# Notebook: a nanobody against the very short patch repair endonuclease

## The surface and the template

The binder covers a patch of the target built from helices, the edge of a strand and a short loop. The patch mixes exposed acidic side chains with greasy and aromatic ones. The target is the very short patch repair endonuclease from Bacilli, possibly a single domain of it, and the binder is a nanobody. Every structure and every binding effect below was computed from models; none was measured.

Target sequence: MLDVMTEEQRRKNMRAIKSVSKLESIVTKVLWKEGFRFRRNSKKLEGKPDISIKKYKVVIFIDSCFFHRCPLHGNIPKTNHEFWKKKLERNQERDKEVNQYYERLNWNILRIWEHDVKNDIEDVVRAISTFIKESKVN

Starting nanobody, the first template: EVQLVESGGGLVQAGGSLRLFCAASGFTFSVYSMAWLRQAPGKRREWVALISYSGRTDYADSVKDRFTISRDNAKNTVSLQMNSLKPEDTAIYFCARMQSSFADLWGQGTQVTVSS

Residues are numbered sequentially along each chain shown, so nanobody numbers may differ from standard antibody schemes.

In the starting model, CDR1 of the binder lay near the target's helical residues Ala127, Thr130 and Glu134, with binder Tyr32 reaching the strand at Ile109 and Leu110. Binder Tyr53, in CDR2, rested on target Asp116 and Ala127. CDR3 did the most: Arg97 formed a salt bridge with target Glu103, Gln99 hydrogen-bonded to the backbone of Ile109 and Arg111, Ser100 reached Asp63, Ser101 reached Gln92, and Phe102 lay against Asp95, Lys96 and Asn99. Binder Asp104 sat near target Glu103, a pairing of like charges.

## Mutant S54T + Q99R + D104G

This triple mutant came out far behind the template in the prediction, so the template stayed. In the template, binder Gln99 held the backbone of target Ile109 and Arg111 and covered Leu110, Ser54 made only slight contact with Asp123, and Asp104 faced Glu103. The mutant gave no reliable pose, so its new contacts are unknown. Replacing Gln99 with a larger, charged arginine may have cost the strand contacts, but the three mutations were not separated.

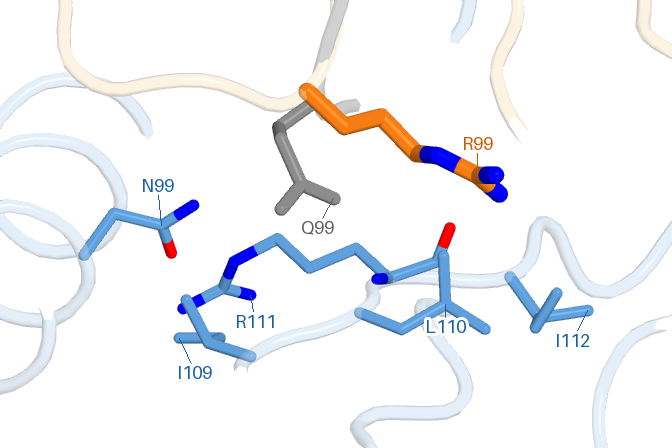
Close-up of Q99R laid onto the template's pose, with the old side chain gray, the new one orange and target residues Asn99, Ile109, Leu110, Arg111 and Ile112 blue. Here and below, any dashes link polar atoms that lie close in one sampled model; the discussion ignores those that don't recur across predictions.

## Mutant Y53A + R97Y + S101T

The calculation strongly disfavored this mutant, and the template was kept. Three contacts were at stake: Tyr53 on target Asp116 and Ala127, the Arg97 salt bridge with Glu103, and Ser101, which hydrogen-bonded to Gln92 and touched Trp113. No trustworthy pose emerged. Y53A removes an aromatic ring and R97Y removes a positive charge facing an acid; either loss could plausibly have contributed.

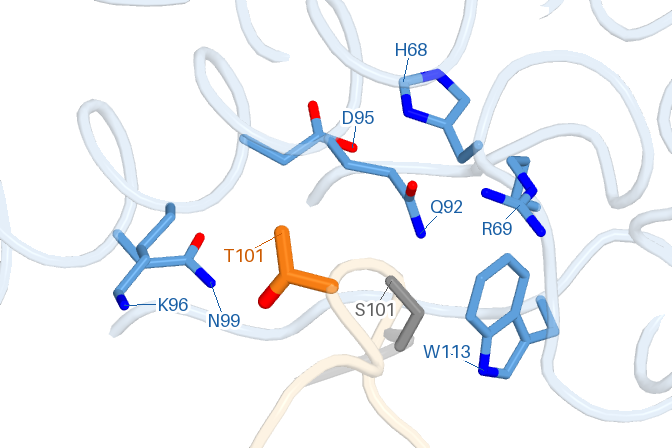
Close-up of S101T near target residues His68, Arg69, Gln92, Asp95, Lys96, Asn99 and Trp113.

## Mutant T28N + R56T + Q99Y

This mutant was expected to be a much weaker binder, and the template did not change. Thr28 had rested on target Glu134, Arg56 had only grazed His115 and Asp116, and Gln99 had held the strand backbone. The model again failed to settle on a dependable arrangement. Tyrosine is bulkier than glutamine, which may have suited the space at position 99 poorly, though the other two mutations could also have mattered.

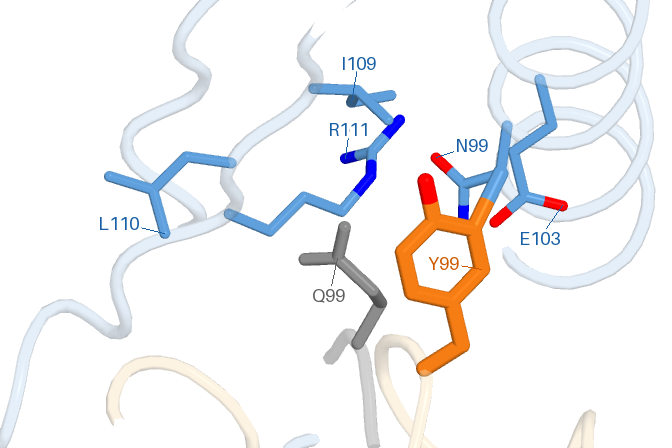
Close-up of Q99Y near target residues Asn99, Glu103, Ile109, Leu110 and Arg111.

## Mutant Y53F

The predicted effect was positive, and Y53F became the template. Tyr53 had covered target Asp116 and Ala127; Phe53 covered both and also reached Asp123 and Val124. Only the hydroxyl group was removed, so this single mutation isolates its effect. A plausible reading is that the less polar ring sat more comfortably against the nonpolar parts of this helix.

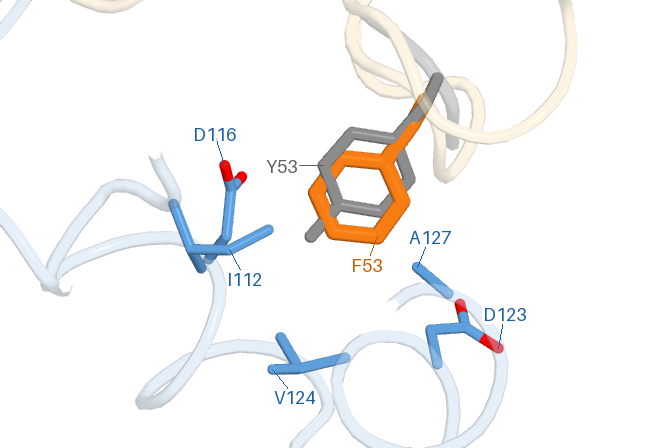
Close-up of Y53F near target residues Ile112, Asp116, Asp123, Val124 and Ala127.

## Mutant Y32A + R56Y

This pair was predicted to be strongly deleterious, and the Phe53 template was retained. There, Tyr32 lay on target Leu110, while Arg56 formed a salt bridge with Asp116 and rested on Asn119. The mutant had no confidently placed interface. One mutation took away an aromatic side chain and the other a positive charge beside an acid, so both are reasonable suspects, and the result cannot divide the blame.

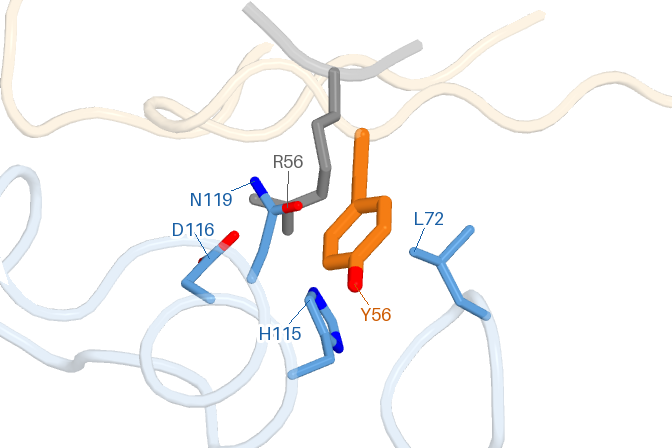
Close-up of R56Y near target residues Leu72, His115, Asp116 and Asn119.

## Mutant F102H + D104Y

The mutant came out behind the template, which remained in place. The new side chains did find partners: His102 hydrogen-bonded to the backbone of target Gln92 and touched Lys96, and Tyr104 hydrogen-bonded to Asn99, replacing an aspartate that had faced Glu103. Phe102, however, had covered Asp95, Lys96 and Asn99, and unmutated Ser100 lost its hydrogen bond to Asp63 and its contact with Arg111. Those losses may have outweighed the gains.

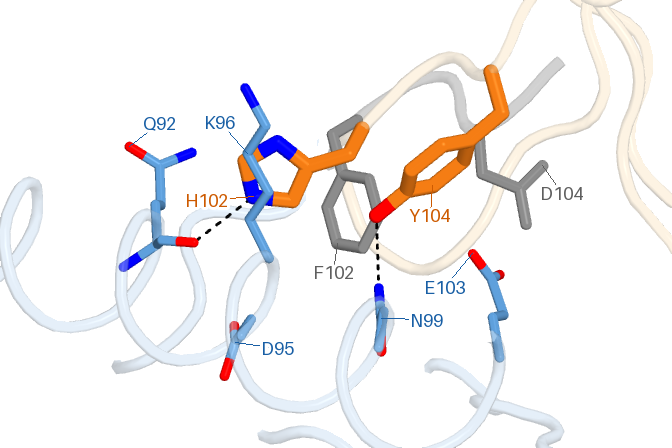
Close-up of F102H and D104Y near target residues Gln92, Asp95, Lys96, Asn99 and Glu103.

## Mutant F53H + S101Y

The calculation disfavored this mutant, leaving the template as it was. His53 hydrogen-bonded to target Asp123 but gave up the broad contact Phe53 had made with Asp116, Asp123, Val124 and Ala127. Tyr101 gained contact with His68, Gln92, Asp95 and Trp113 and a hydrogen bond to Asp95, in place of Ser101's bond to Gln92. The contacts gained at position 101 do not explain the poorer result; the less greasy side chain at position 53 might.

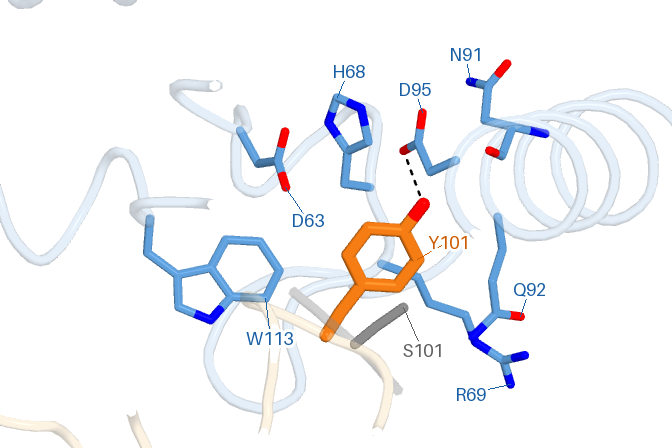
Close-up of S101Y near target residues Asp63, His68, Arg69, Asn91, Gln92, Asp95 and Trp113.

## Mutant S33D + S100A + F102N

This triple mutant came out ahead in the prediction and became the template. The contacts alone hardly account for that. Asp33, where serine had made no steady contact, came close to target Asp116, another acid. Ala100 kept its contact with Arg111 and Trp113 but lost the hydrogen bond to Asp63, and Asn102 touched only Lys96 where Phe102 had covered more. The gain belongs to the combination, and no single mutation can claim it.

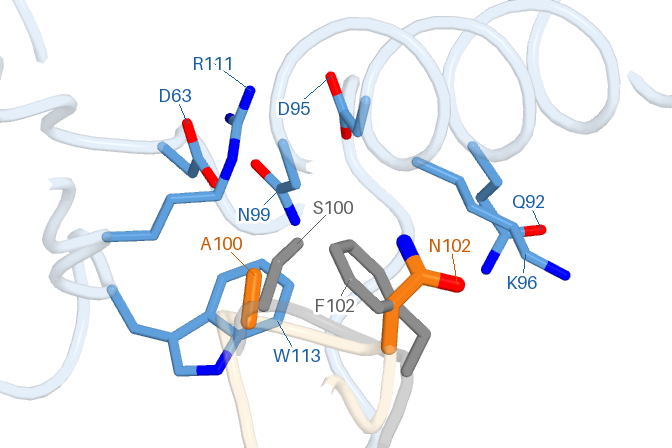
Close-up of S100A and F102N near target residues Asp63, Gln92, Asp95, Lys96, Asn99, Arg111 and Trp113.

## Mutant D33E + A100V

The pair was favored by the calculation and was carried forward as the template. Glu33, one carbon longer than aspartate, hydrogen-bonded to target Trp113. Val100 covered Asp63, Arg111, Ile112 and Trp113, more than Ala100 had. Nearby, Ser54 gained a hydrogen bond to Asp120, and Ser101 gained one to the backbone of His68. The larger nonpolar side chain and the longer acid both plausibly helped, but they were tested together.

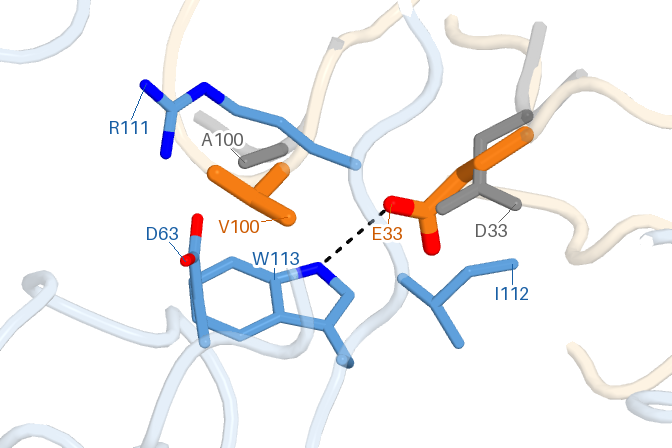
Close-up of A100V and D33E near target residues Asp63, Arg111, Ile112 and Trp113.

## Mutant F53H + S54R + V100G

This mutant was expected to be a far weaker binder, and the template stood. His53 again hydrogen-bonded to target Asp123 but kept only Asp116 from the wider contact of Phe53. Arg54 lost serine's hydrogen bond to Asp120, and Gly100 made only slight contact where Val100 had covered Asp63, Arg111, Ile112 and Trp113. Tyr32 gained a hydrogen bond to the backbone of Ile109. The shared loss of nonpolar bulk at positions 53 and 100 is a likely contributor.

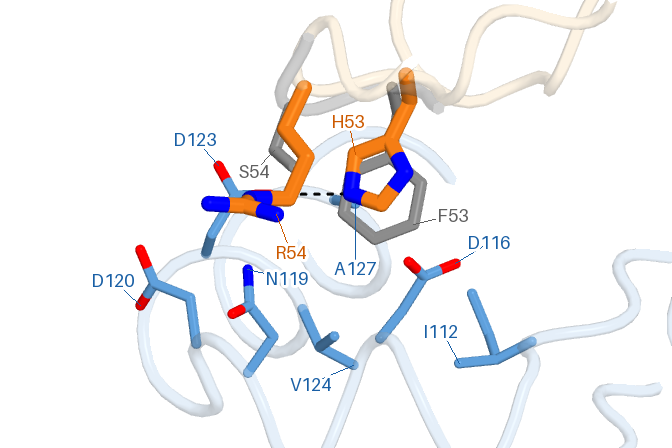
Close-up of F53H and S54R near target residues Ile112, Asp116, Asn119, Asp120, Asp123, Val124 and Ala127.

## Mutant Y32R + V100A + S101G

The predicted effect was strongly negative, so nothing was carried forward. Arg32 only grazed target Ile109 and Leu110, where Tyr32 had lain on Leu110. Ala100 kept Arg111 and Trp113 but not Asp63 or Ile112. Gly101, with no side chain, lost the hydrogen bond to the backbone of His68, along with most of the contact around Gln92 and Trp113. The mutations probably weakened the interface jointly; their shares are unknown.

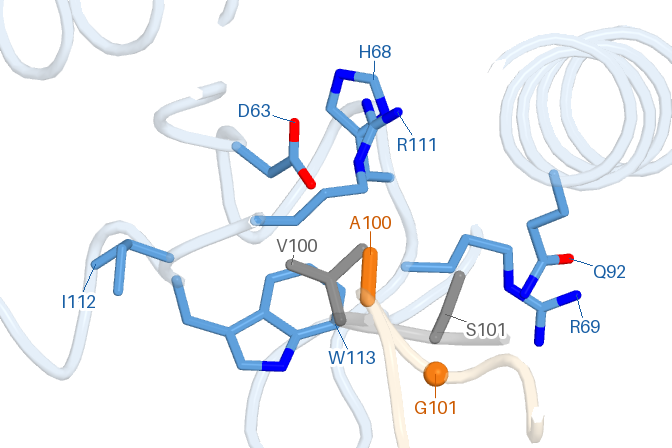
Close-up of V100A and S101G near target residues Asp63, His68, Arg69, Gln92, Arg111, Ile112 and Trp113.

## Mutant M98R

On its own, this mutation was predicted to be strongly deleterious, and the template was kept. Met98 had made no steady contact; Arg98 lay on target Pro71. Elsewhere Arg97 regained its salt bridge with Glu103, yet Glu33 lost its hydrogen bond to Trp113 and ended up near Asp116, Ser54 lost Asp120, and Gln99 no longer covered Leu110. Fitting in the larger, charged side chain may have disturbed these neighbors.

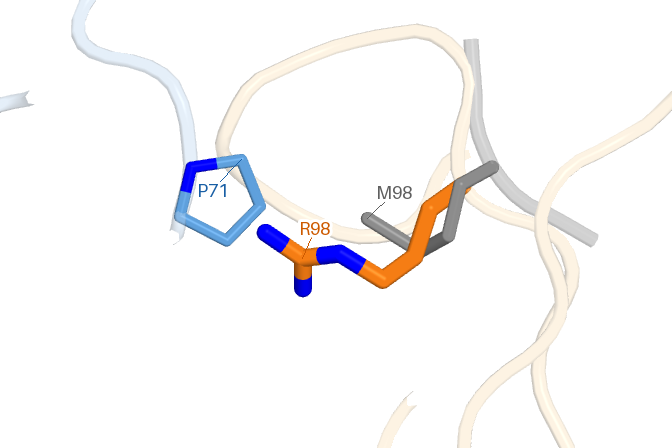
Close-up of M98R near target residue Pro71.

## Mutant T28I + S52G + V100M

This mutant came out far behind in the prediction, and the template was unchanged. Thr28 had touched target Glu134, Ser52 had barely met Asp116, and Val100 had filled the space by Asp63, Arg111, Ile112 and Trp113. With no dependable pose, the mutant's contacts cannot be read. Methionine is longer than valine and may have fitted that space less well, but this remains a guess within a triple mutant.

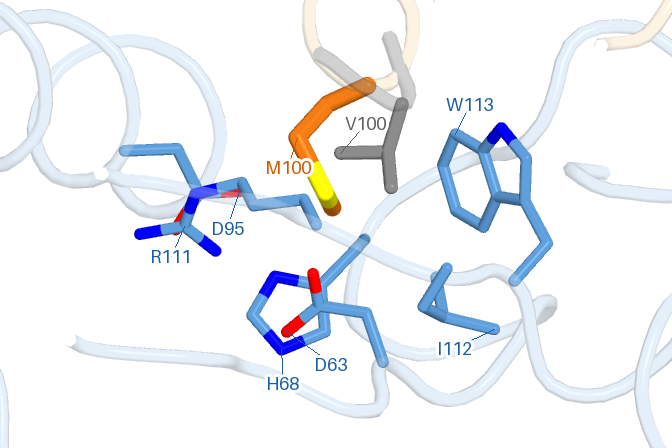
Close-up of V100M near target residues Asp63, His68, Asp95, Arg111, Ile112 and Trp113.

## Mutant S54D + R56G + V100S

The calculation disfavored this mutant by a wide margin, and the template held. Ser54 had hydrogen-bonded to target Asp120, Arg56 had bonded to His115 and bridged to Asp116, and Val100 had supplied nonpolar contact. The model produced no reliable interface. S54D places a negative charge where the target is already acidic, and R56G removes a positive one, so unfavorable charge is a reasonable inference for at least part of the loss.

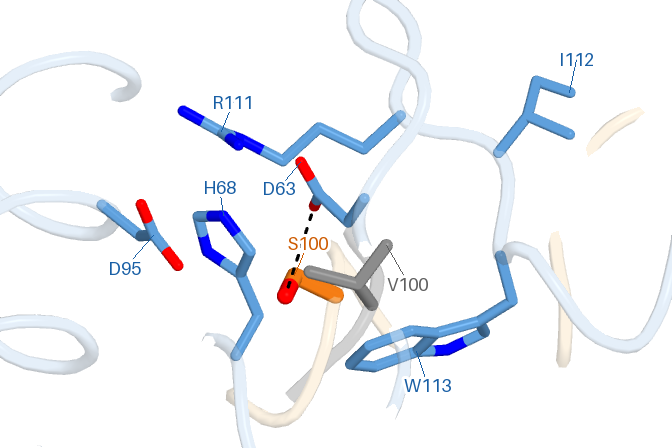
Close-up of V100S near target residues Asp63, His68, Asp95, Arg111, Ile112 and Trp113.

## Mutant L50G + M98R + V100A

This triple mutant was expected to be a stronger binder and became the template. Leu50 had rested on target Pro71; Gly50 made no steady contact, while Arg98 now covered Pro71. Ala100 touched Asp95, Arg111 and Trp113, and Tyr32 gained a hydrogen bond to the backbone of Ile109 and contact with Phe131. Since M98R alone had fared badly, its companions evidently mattered in the prediction. Smaller side chains at 50 and 100 may have made room for arginine, though which one counted is unresolved.

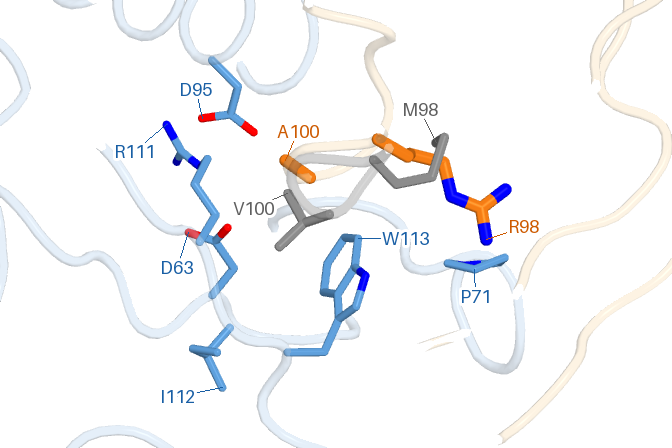
Close-up of V100A and M98R near target residues Asp63, Pro71, Asp95, Arg111, Ile112 and Trp113.

## Mutant V31D

This single mutation was predicted to be strongly deleterious, and the template was retained. Val31 had rested on target Ala127, Thr130 and Phe131. Asp31 left the model without a trustworthy pose. The likely reason is that a charged side chain poorly suits a largely nonpolar spot.

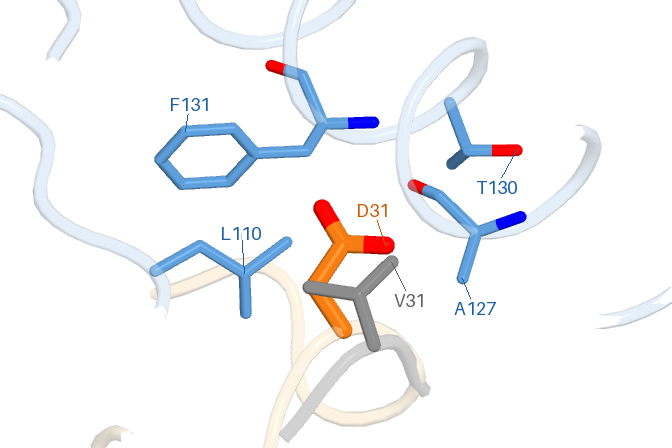
Close-up of V31D laid onto the template's pose, near target residues Leu110, Ala127, Thr130 and Phe131.

## The final design

The best design overall was the L50G + M98R + V100A mutant, which also carried Phe53, Glu33 and Asn102 from earlier templates. It was predicted to bind far better than the starting nanobody, with a confidently modelled interface.

Final nanobody: EVQLVESGGGLVQAGGSLRLFCAASGFTFSVYEMAWLRQAPGKRREWVAGISFSGRTDYADSVKDRFTISRDNAKNTVSLQMNSLKPEDTAIYFCARRQASNADLWGQGTQVTVSS

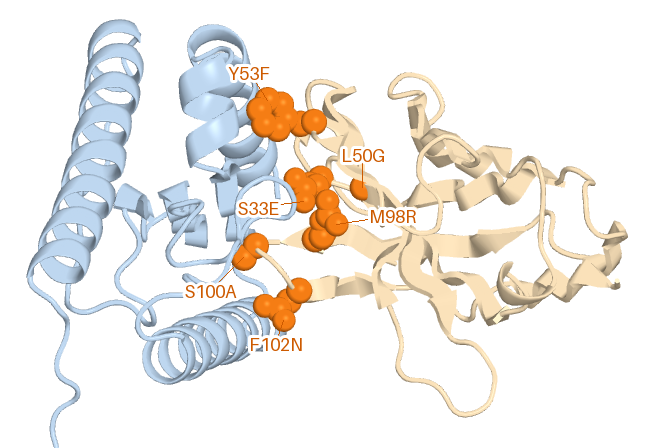
The whole final complex, with the target pale blue, the binder pale orange and the side chains that differ from the start shown as orange spheres.

## What this target wants from a binder

The predictions favor a nonpolar contact on the helix around target Ala127. Phenylalanine at binder position 53 is the best-supported choice: it beat tyrosine in isolation, while mutants carrying alanine or histidine there fell behind. Valine at position 31 serves the same region, and aspartate there is to be avoided.

Against the strand, Tyr32 and Gln99 are worth keeping. Every mutant that replaced either was strongly disfavored, though always alongside other mutations. The same caution applies to Arg56, which faces Asp116, and to Arg97, which faces Glu103: positive charge suits these acidic neighbors, and no replacement was favored.

Position 100 depends on its surroundings. Small nonpolar side chains, alanine or valine, appeared in every favored mutant that changed it, yet alanine also appeared in a disfavored one. Glycine, serine and methionine did not help the valine template. Serine at 101 outlasted threonine, tyrosine and glycine, all tested in combinations. Asparagine at 102 and glutamate at 33 came in with favored groups, so their own value is unproven.

Arginine at 98 is the clearest warning about context: disfavored alone, it was favored alongside Gly50 and Ala100. The predictions favor judging such a bulky, charged side chain together with its neighbors, and keeping added negative charge away from this largely acidic and greasy surface unless the model shows it a partner.